# Shaping a nanobody interface against an archaeal HNH endonuclease

This site on an archaeal HNH endonuclease posed a problem of mixed chemistry. Its loops and helices placed aromatic and aliphatic side chains among charged and polar ones, so a binder had to cover greasy surface while compensating any polar groups it removed from water. A model that predicts structures produced every complex and binding outcome described here, and none was measured.

Target sequence: MHKYKVPRQEEKCVICDRLRESESLYCKYHRLAYERLKSGYNEWRKRKKNITWSKYLDVVYNNKYTGKWIKEVIEGIRRGKHEGKT

Starting nanobody (VHH): EVQLVESGGGLVQPGGSLRLSCAASGRTFSRYDMGWFRQAPGKGRELVASIDSTGGFPYYPDSVEGRFTISRDNAKRMVYLQMNSLRAEDTAVYYCAAGLELFYEEYAKYWGQGTQVTVSS

Folding the sequences together gives this model.
Amino acid sequence: MHKYKVPRQEEKCVICDRLRESESLYCKYHRLAYERLKSGYNEWRKRKKNITWSKYLDVVYNNKYTGKWIKEVIEGIRRGKHEGKT
Amino acid sequence: EVQLVESGGGLVQPGGSLRLSCAASGRTFSRYDMGWFRQAPGKGRELVASIDSTGGFPYYPDSVEGRFTISRDNAKRMVYLQMNSLRAEDTAVYYCAAGLELFYEEYAKYWGQGTQVTVSS
Repeated sequence: MHKYKVPRQEEKCVICDRLRESESLYCKYHRLAYERLKSGYNEWRKRKKNITWSKYLDVVYNNKYTGKWIKEVIEGIRRGKHEGKT
Repeated sequence: EVQLVESGGGLVQPGGSLRLSCAASGRTFSRYDMGWFRQAPGKGRELVASIDSTGGFPYYPDSVEGRFTISRDNAKRMVYLQMNSLRAEDTAVYYCAAGLELFYEEYAKYWGQGTQVTVSS
């Protein structure tokens, strides 16, 4: 007999109500967005050696062409966390 | 399931360097992101450096970018933090951590016991 489990809060994506992907705190869609965000940062660093992670996230978040999933990942990473400058 | 042991802390002058090491044991080390967190007296524990499970994506907060370098050797189950141009504000207990999408201390699943780094003239 196959039983269906109702997802608990700890089994959900840290950003949304979808189930976490295996080996991740994100669902499938936010995991893919996060991987693209990381890859983009590494490409930027090749050309702009002094760009920081925080600055990169600001630039990407404020770009009008940045997709919904990536913006949601950035919102989750930042949590409104701004301790003055950094 | 994963045990983490830090070493390499100590007393160093401003502008000096230290290299921290983290030895991991357990079956699942290669599946985790690894990171270094630090906690100064009266402050919360903050991310200093993180590196993904492959070792290909290191990332740092602005406060240490350009000064600290994280690396991992999955064959030896080691994580390293090279700290250069140390400042008094880097004084803290440094913790090795393992987790997934490791940006915050609540995302860490396993912690080491910590190693003290003191930067003082």

Numbering is sequential along each chain, with no antibody scheme applied. At the start, the binder's CDR1 and the first part of CDR3 met the target loop from Glu23 to Tyr26. CDR2 lay against the target's Lys38, Tyr41 and Trp53, while later CDR3 residues reached its Ile77 and Arg79. Each round made replacements in the best design so far and was judged against that design.

## CDR3 and CDR1 along the target's loop and helices

In round 1, p.Leu100Phe/p.Glu105Pro in CDR3 gave a design predicted to bind far more tightly. Phe100 lay against target Glu23 and Ser24, as leucine had, and position 105 made no lasting contact before or after. A flat ring may have covered the target loop better, and proline may have stiffened CDR3, but their contributions were not separated. Both were carried forward.

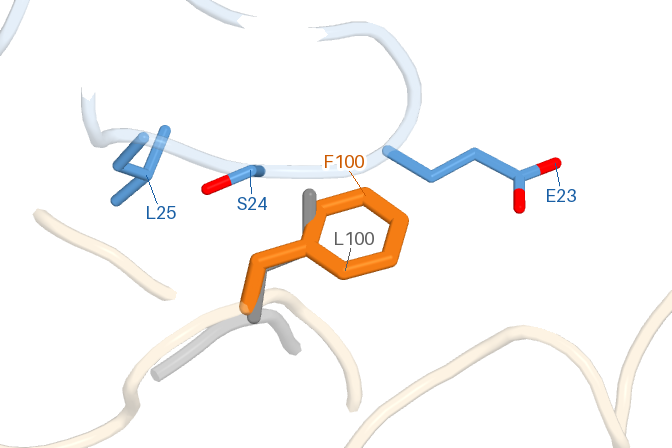
The replacement p.Leu100Phe beside target Glu23, Ser24 and Leu25, with the old side chain gray, the new one orange and target residues blue. Each close-up shows one of several predicted models, with close polar atoms joined by dashes; the text counts only contacts that most of the models share.

Round 2 introduced p.Phe103Tyr/p.Tyr104Met in CDR3, and the result was expected to be a much weaker binder. Tyr103 kept its packing against target Tyr34 and Ile77 and added a hydrogen bond to Tyr34. Met104, however, gave up tyrosine's hydrogen bonds to the backbone of target Gly76 and Ile77, and rested on Gly80 instead of Arg79. Binder Glu106 also lost its salt bridge to target Arg79. These losses may have outweighed the gain, and the pair was dropped.

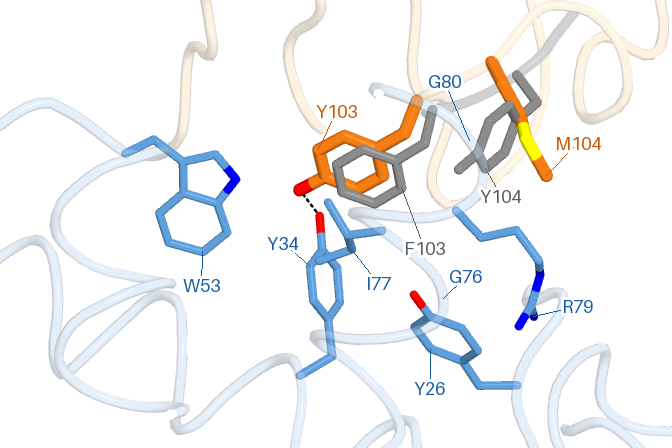
The replacements p.Phe103Tyr/p.Tyr104Met near target Tyr34, Gly76, Ile77, Arg79 and Gly80.

With p.Arg31His/p.Phe100Leu in round 3, predicted binding was far weaker. The binder's Arg31, in CDR1, had formed a salt bridge with target Glu23, whereas the shorter, mostly neutral histidine found no stable partner. Leu100 still met target Glu23 and Ser24, but the binder shifted its position. Either replacement could have been responsible, and neither was kept.

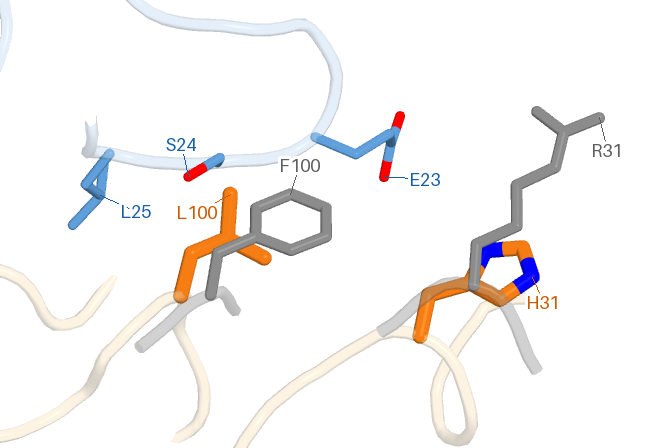
The replacements p.Arg31His/p.Phe100Leu beside target Glu23, Ser24 and Leu25.

Round 4 tested p.Phe103Asp alone, which was predicted to bind far more weakly. Phe103 had nestled against target Tyr34 and Ile77, and the variant could not be placed reliably on the target. In this sequence background, exchanging a hydrophobic ring for a small charged group apparently cost more than it returned. Phenylalanine stayed.

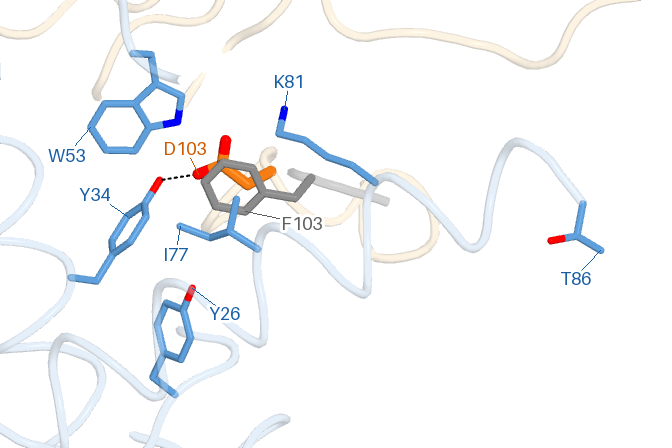
The replacement p.Phe103Asp among target Tyr26, Tyr34, Trp53 and Ile77.

The p.Phe100Thr variant of round 5 was expected to be a far weaker binder. Threonine only grazed target Glu23, Ser24 and Leu25, suggesting that a short, branched side chain could not supply the ring's packing. A new salt bridge between binder Asp62 and target Lys81 did not compensate, and the variant was set aside.

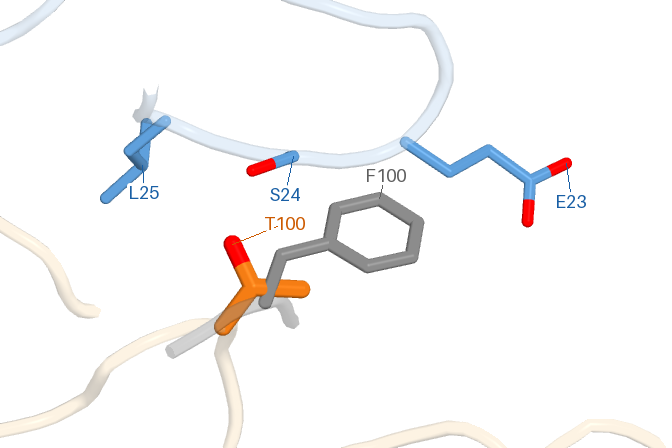
The replacement p.Phe100Thr beside target Glu23, Ser24 and Leu25.

## CDR2 and the first residues of CDR3

Round 6 combined p.Phe57Pro/p.Glu101Asp and gave a design predicted to bind much more weakly. Phe57 in CDR2 had packed against target Lys38, Tyr41 and Trp53. Glu101 in CDR3 had hydrogen-bonded to target Ser24 and the Leu25 backbone, and had formed a salt bridge with the target's own Arg31. Proline removed an aromatic surface and aspartate shortened the carboxylate's reach, but no trustworthy complex emerged to show which mattered. Both were discarded.

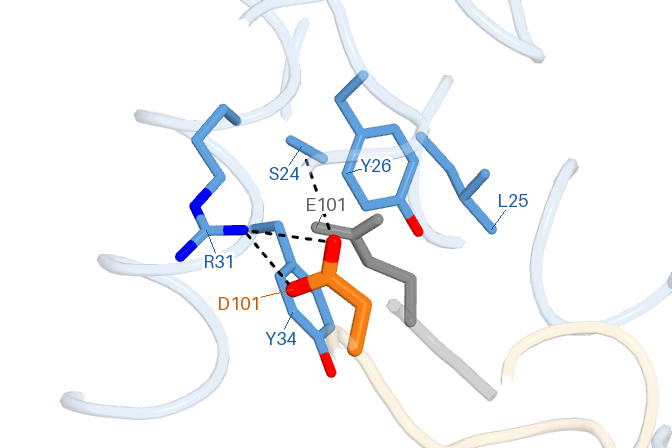
The replacement p.Glu101Asp among target Ser24, Leu25, Tyr26, Arg31 and Tyr34.

In round 7, p.Pro58Met in CDR2 was predicted to bind more tightly. Proline had made no persistent contact, and methionine merely brushed target Tyr41, but nearby binder Gly56 gained a backbone hydrogen bond to target Asn42. Releasing proline's constraint may have let the loop settle closer. This became the best design so far.

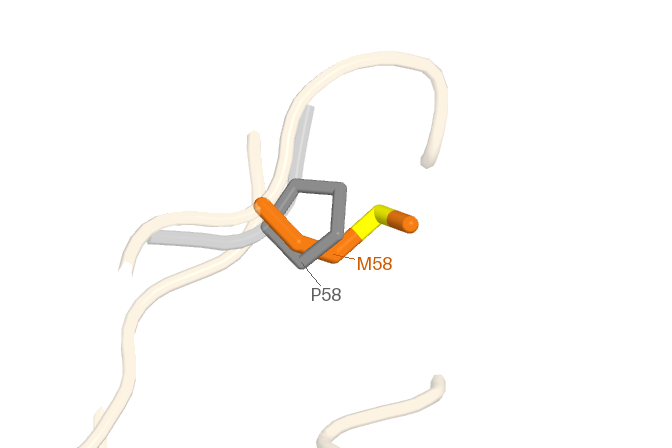
The replacement p.Pro58Met, with no target residue close enough to be drawn.

Round 8 brought p.Phe100Arg/p.Glu101Tyr, and a far weaker binder was expected. The pair removed both the ring lying on target Glu23 and Ser24 and the carboxylate held by Ser24, Leu25 and Arg31. The more positive loop may have suited target Arg31 poorly, although the complex was too uncertain to show this. The round 7 design stood.

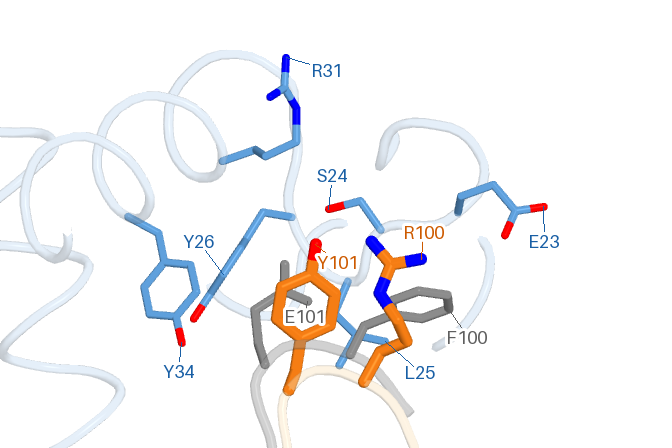
The replacements p.Phe100Arg/p.Glu101Tyr near target Glu23, Ser24, Leu25, Arg31 and Tyr34.

## CDR3 beside the target's C-terminal region

The CDR3 charge reversal p.Glu106Lys in round 9 was predicted to bind more weakly. In this background neither glutamate nor lysine held a steady contact, and binder Tyr104 even gained packing and a backbone hydrogen bond with target Lys81. The contacts did not explain the decline. Glu106 was retained.

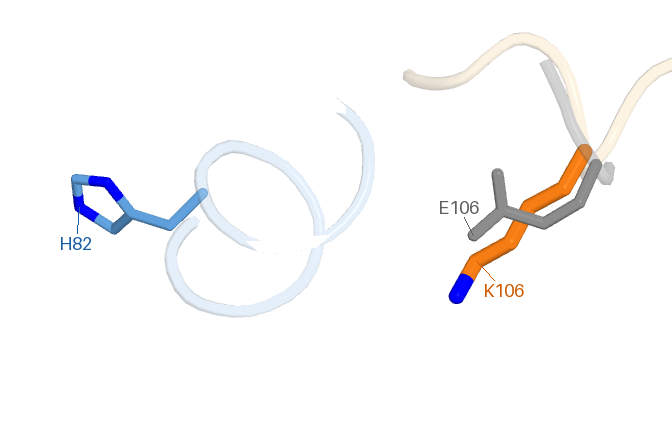
The replacement p.Glu106Lys near target His82.

For p.Phe100Leu/p.Tyr104Arg in round 10, the prediction was much weaker binding. Leu100 kept the same partners, target Glu23 and Ser24. Tyr104 had packed against target Ile77 and Gly80 and hydrogen-bonded to the backbone there and at Gly76, whereas arginine only skimmed this region. The loss of either ring could have contributed, and the pair was rejected.

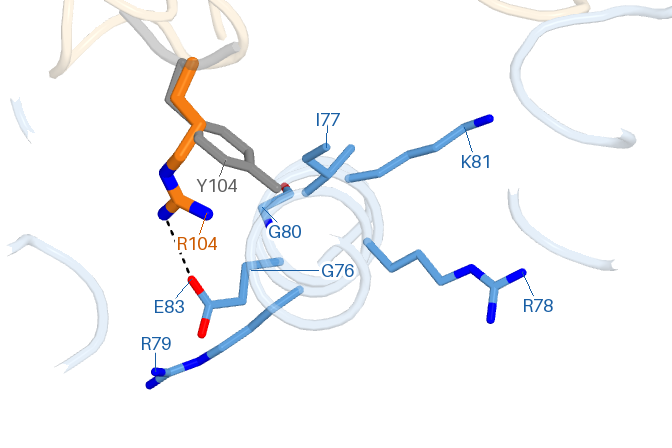
The replacement p.Tyr104Arg near target Gly76, Ile77, Arg79 and Gly80.

Round 11 made p.Tyr104Phe, which was predicted to bind about as tightly as before. Phenylalanine still leaned on target Ile77 but lost the backbone hydrogen bonds and the Gly80 contact. Those bonds therefore seemed to add little here, perhaps because water could satisfy the same groups. With no gain, Tyr104 stayed.

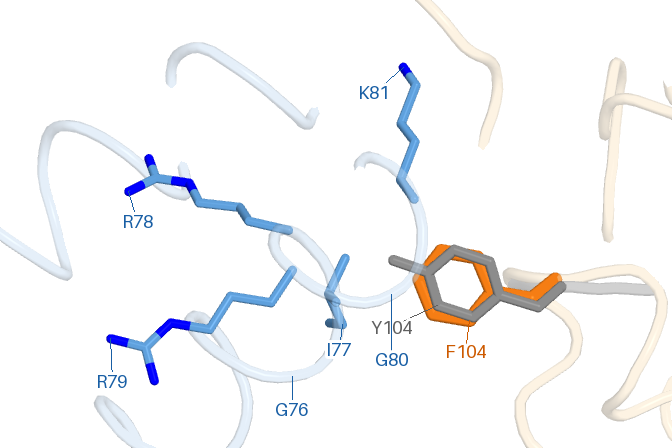
The replacement p.Tyr104Phe near target Gly76, Ile77 and Gly80.

## The Glu23 loop and the aromatic surface around Trp53

In round 12, p.Phe100Tyr/p.Phe103Asp yielded what was expected to be a stronger binder. Tyr100 preserved the packing on target Glu23 and Ser24. Asp103 stayed against target Tyr34 and Ile77 and formed hydrogen bonds with Tyr34 and Trp53, whose hydroxyl and indole NH groups can donate to a carboxylate. Binder Tyr104 also gained packing on target Val14 and Leu25 and a hydrogen bond to Tyr26.

The same aspartate had fared very badly in round 4, before Met58 and Tyr100 were present. Its effect thus appeared to depend on one or both of them, and neither new replacement could take sole credit. The pair was carried forward.

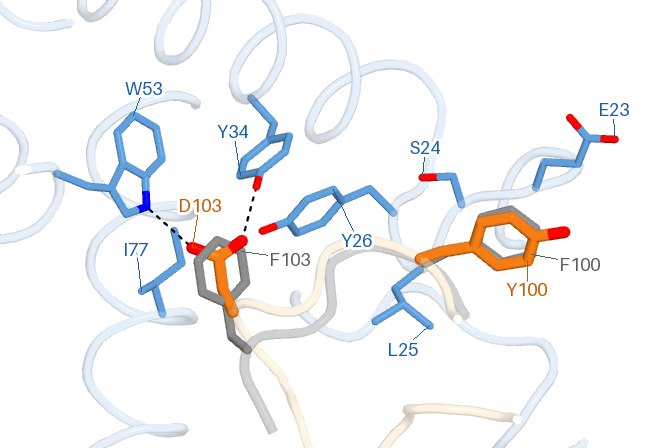
The replacements p.Phe100Tyr/p.Phe103Asp among target Glu23, Ser24, Tyr34, Trp53 and Ile77.

Round 13 tried p.Phe57Leu/p.Asp103Arg, and the variant was predicted to bind far more weakly. No dependable bound arrangement was found. Leucine offered target Lys38, Tyr41 and Trp53 less flat surface, and arginine could not accept the hydrogen bonds from Tyr34 and Trp53, so either was a plausible cause. Neither was adopted.

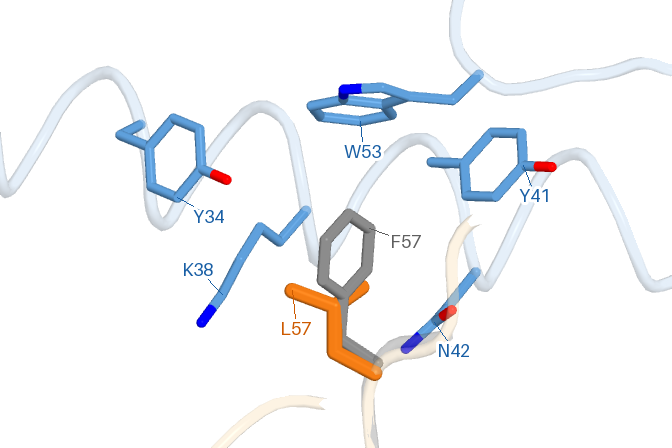
The replacement p.Phe57Leu, with the variant laid onto the earlier design's pose, near target Lys38, Tyr41 and Trp53.

The single replacement p.Tyr100Ile in round 14 was expected to make a much weaker binder. Isoleucine touched target Leu25 as well as Glu23 and Ser24, while binder Glu101 moved its packing from Ser24 to Leu25. As with threonine, a β-branched side chain seemed a poor substitute for a ring, even though it reached more residues. Tyr100 remained.

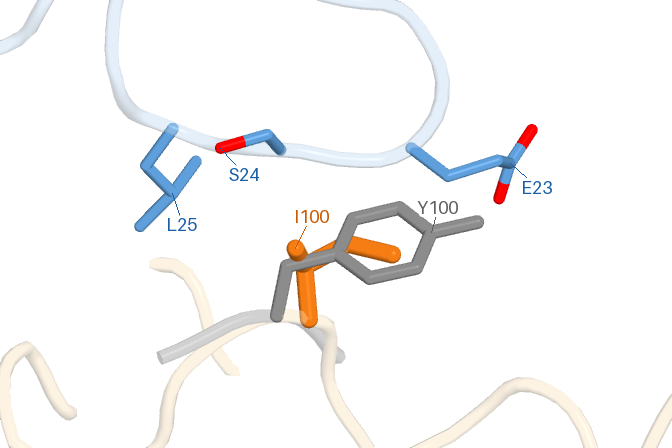
The replacement p.Tyr100Ile beside target Glu23, Ser24 and Leu25.

In round 15, p.Phe57Gln/p.Tyr59Phe in CDR2 led to far weaker predicted binding. Both original rings had rested on target Trp53, and Phe57 also on Lys38 and Tyr41. The variant's placement was uncertain. Polar glutamine may have suited this surface poorly, but the loss of the Tyr59 hydroxyl could not be excluded as a cause. The pair was dropped.

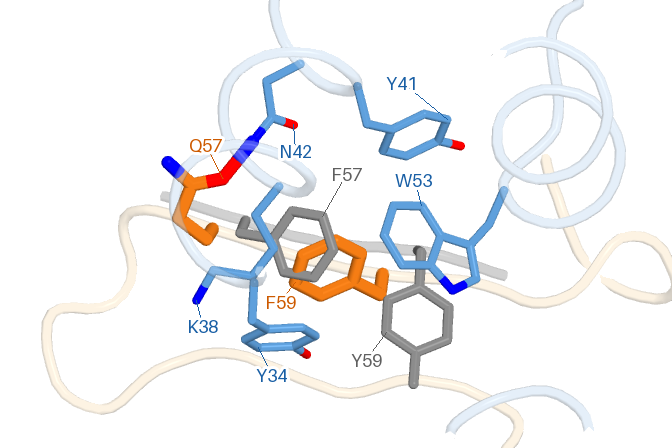
The replacements p.Phe57Gln/p.Tyr59Phe near target Lys38, Tyr41 and Trp53.

Round 16 introduced p.Tyr100His/p.Glu101Lys, giving a design predicted to bind much more weakly. It had no convincing position on the target. Histidine offered a smaller, more polar ring to target Glu23 and Ser24, and lysine put a positive hydrogen-bond donor where glutamate had engaged Ser24 and the Leu25 backbone. Either mismatch may have mattered, and neither replacement was kept.

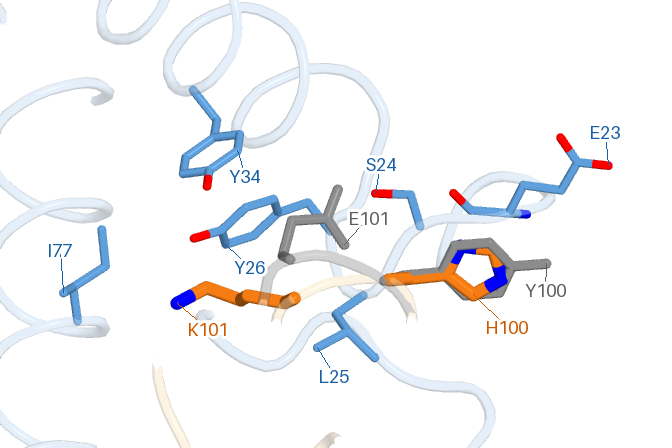
The replacements p.Tyr100His/p.Glu101Lys, with the variant laid onto the earlier design's pose, near target Glu23, Ser24, Leu25 and Tyr34.

## The interface as a whole

The best design overall came from round 12. It carried p.Pro58Met/p.Leu100Tyr/p.Phe103Asp/p.Glu105Pro, had a confidently modelled interface, and was predicted to bind far more tightly than the starting nanobody.

Final sequence: EVQLVESGGGLVQPGGSLRLSCAASGRTFSRYDMGWFRQAPGKGRELVASIDSTGGFMYYPDSVEGRFTISRDNAKRMVYLQMNSLRAEDTAVYYCAAGYELDYPEYAKYWGQGTQVTVSS

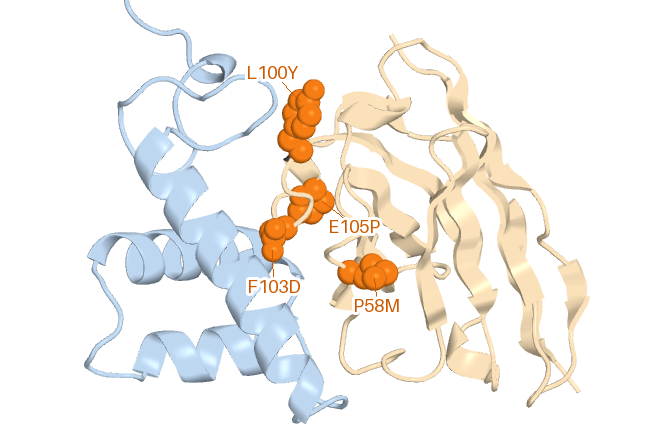
The whole final complex, with the target pale blue, the binder pale orange and the side chains that differ from the start as orange spheres.

The predictions favored aromatic packing around well-placed polar groups. Binder position 100 did best with phenylalanine or tyrosine over target Glu23 and Ser24, and position 104 accepted either ring near target Ile77. Methionine was preferred to proline at 58. Position 103 supported phenylalanine or, in the company of Met58 and Tyr100, an aspartate bonded to target Tyr34 and Trp53. The favored designs also kept binder Phe57 on target Tyr41 and Trp53, Glu101 at target Ser24 and Leu25, and Arg31 opposite target Glu23, although these three were only ever replaced together with other residues.

The predictions disfavored threonine or isoleucine at 100, lysine at 106, and aspartate at 103 without its accompanying replacements. They also argued, less directly, against removing the ring at 57 or 104 and against shortening or removing the acidic side chain at 101.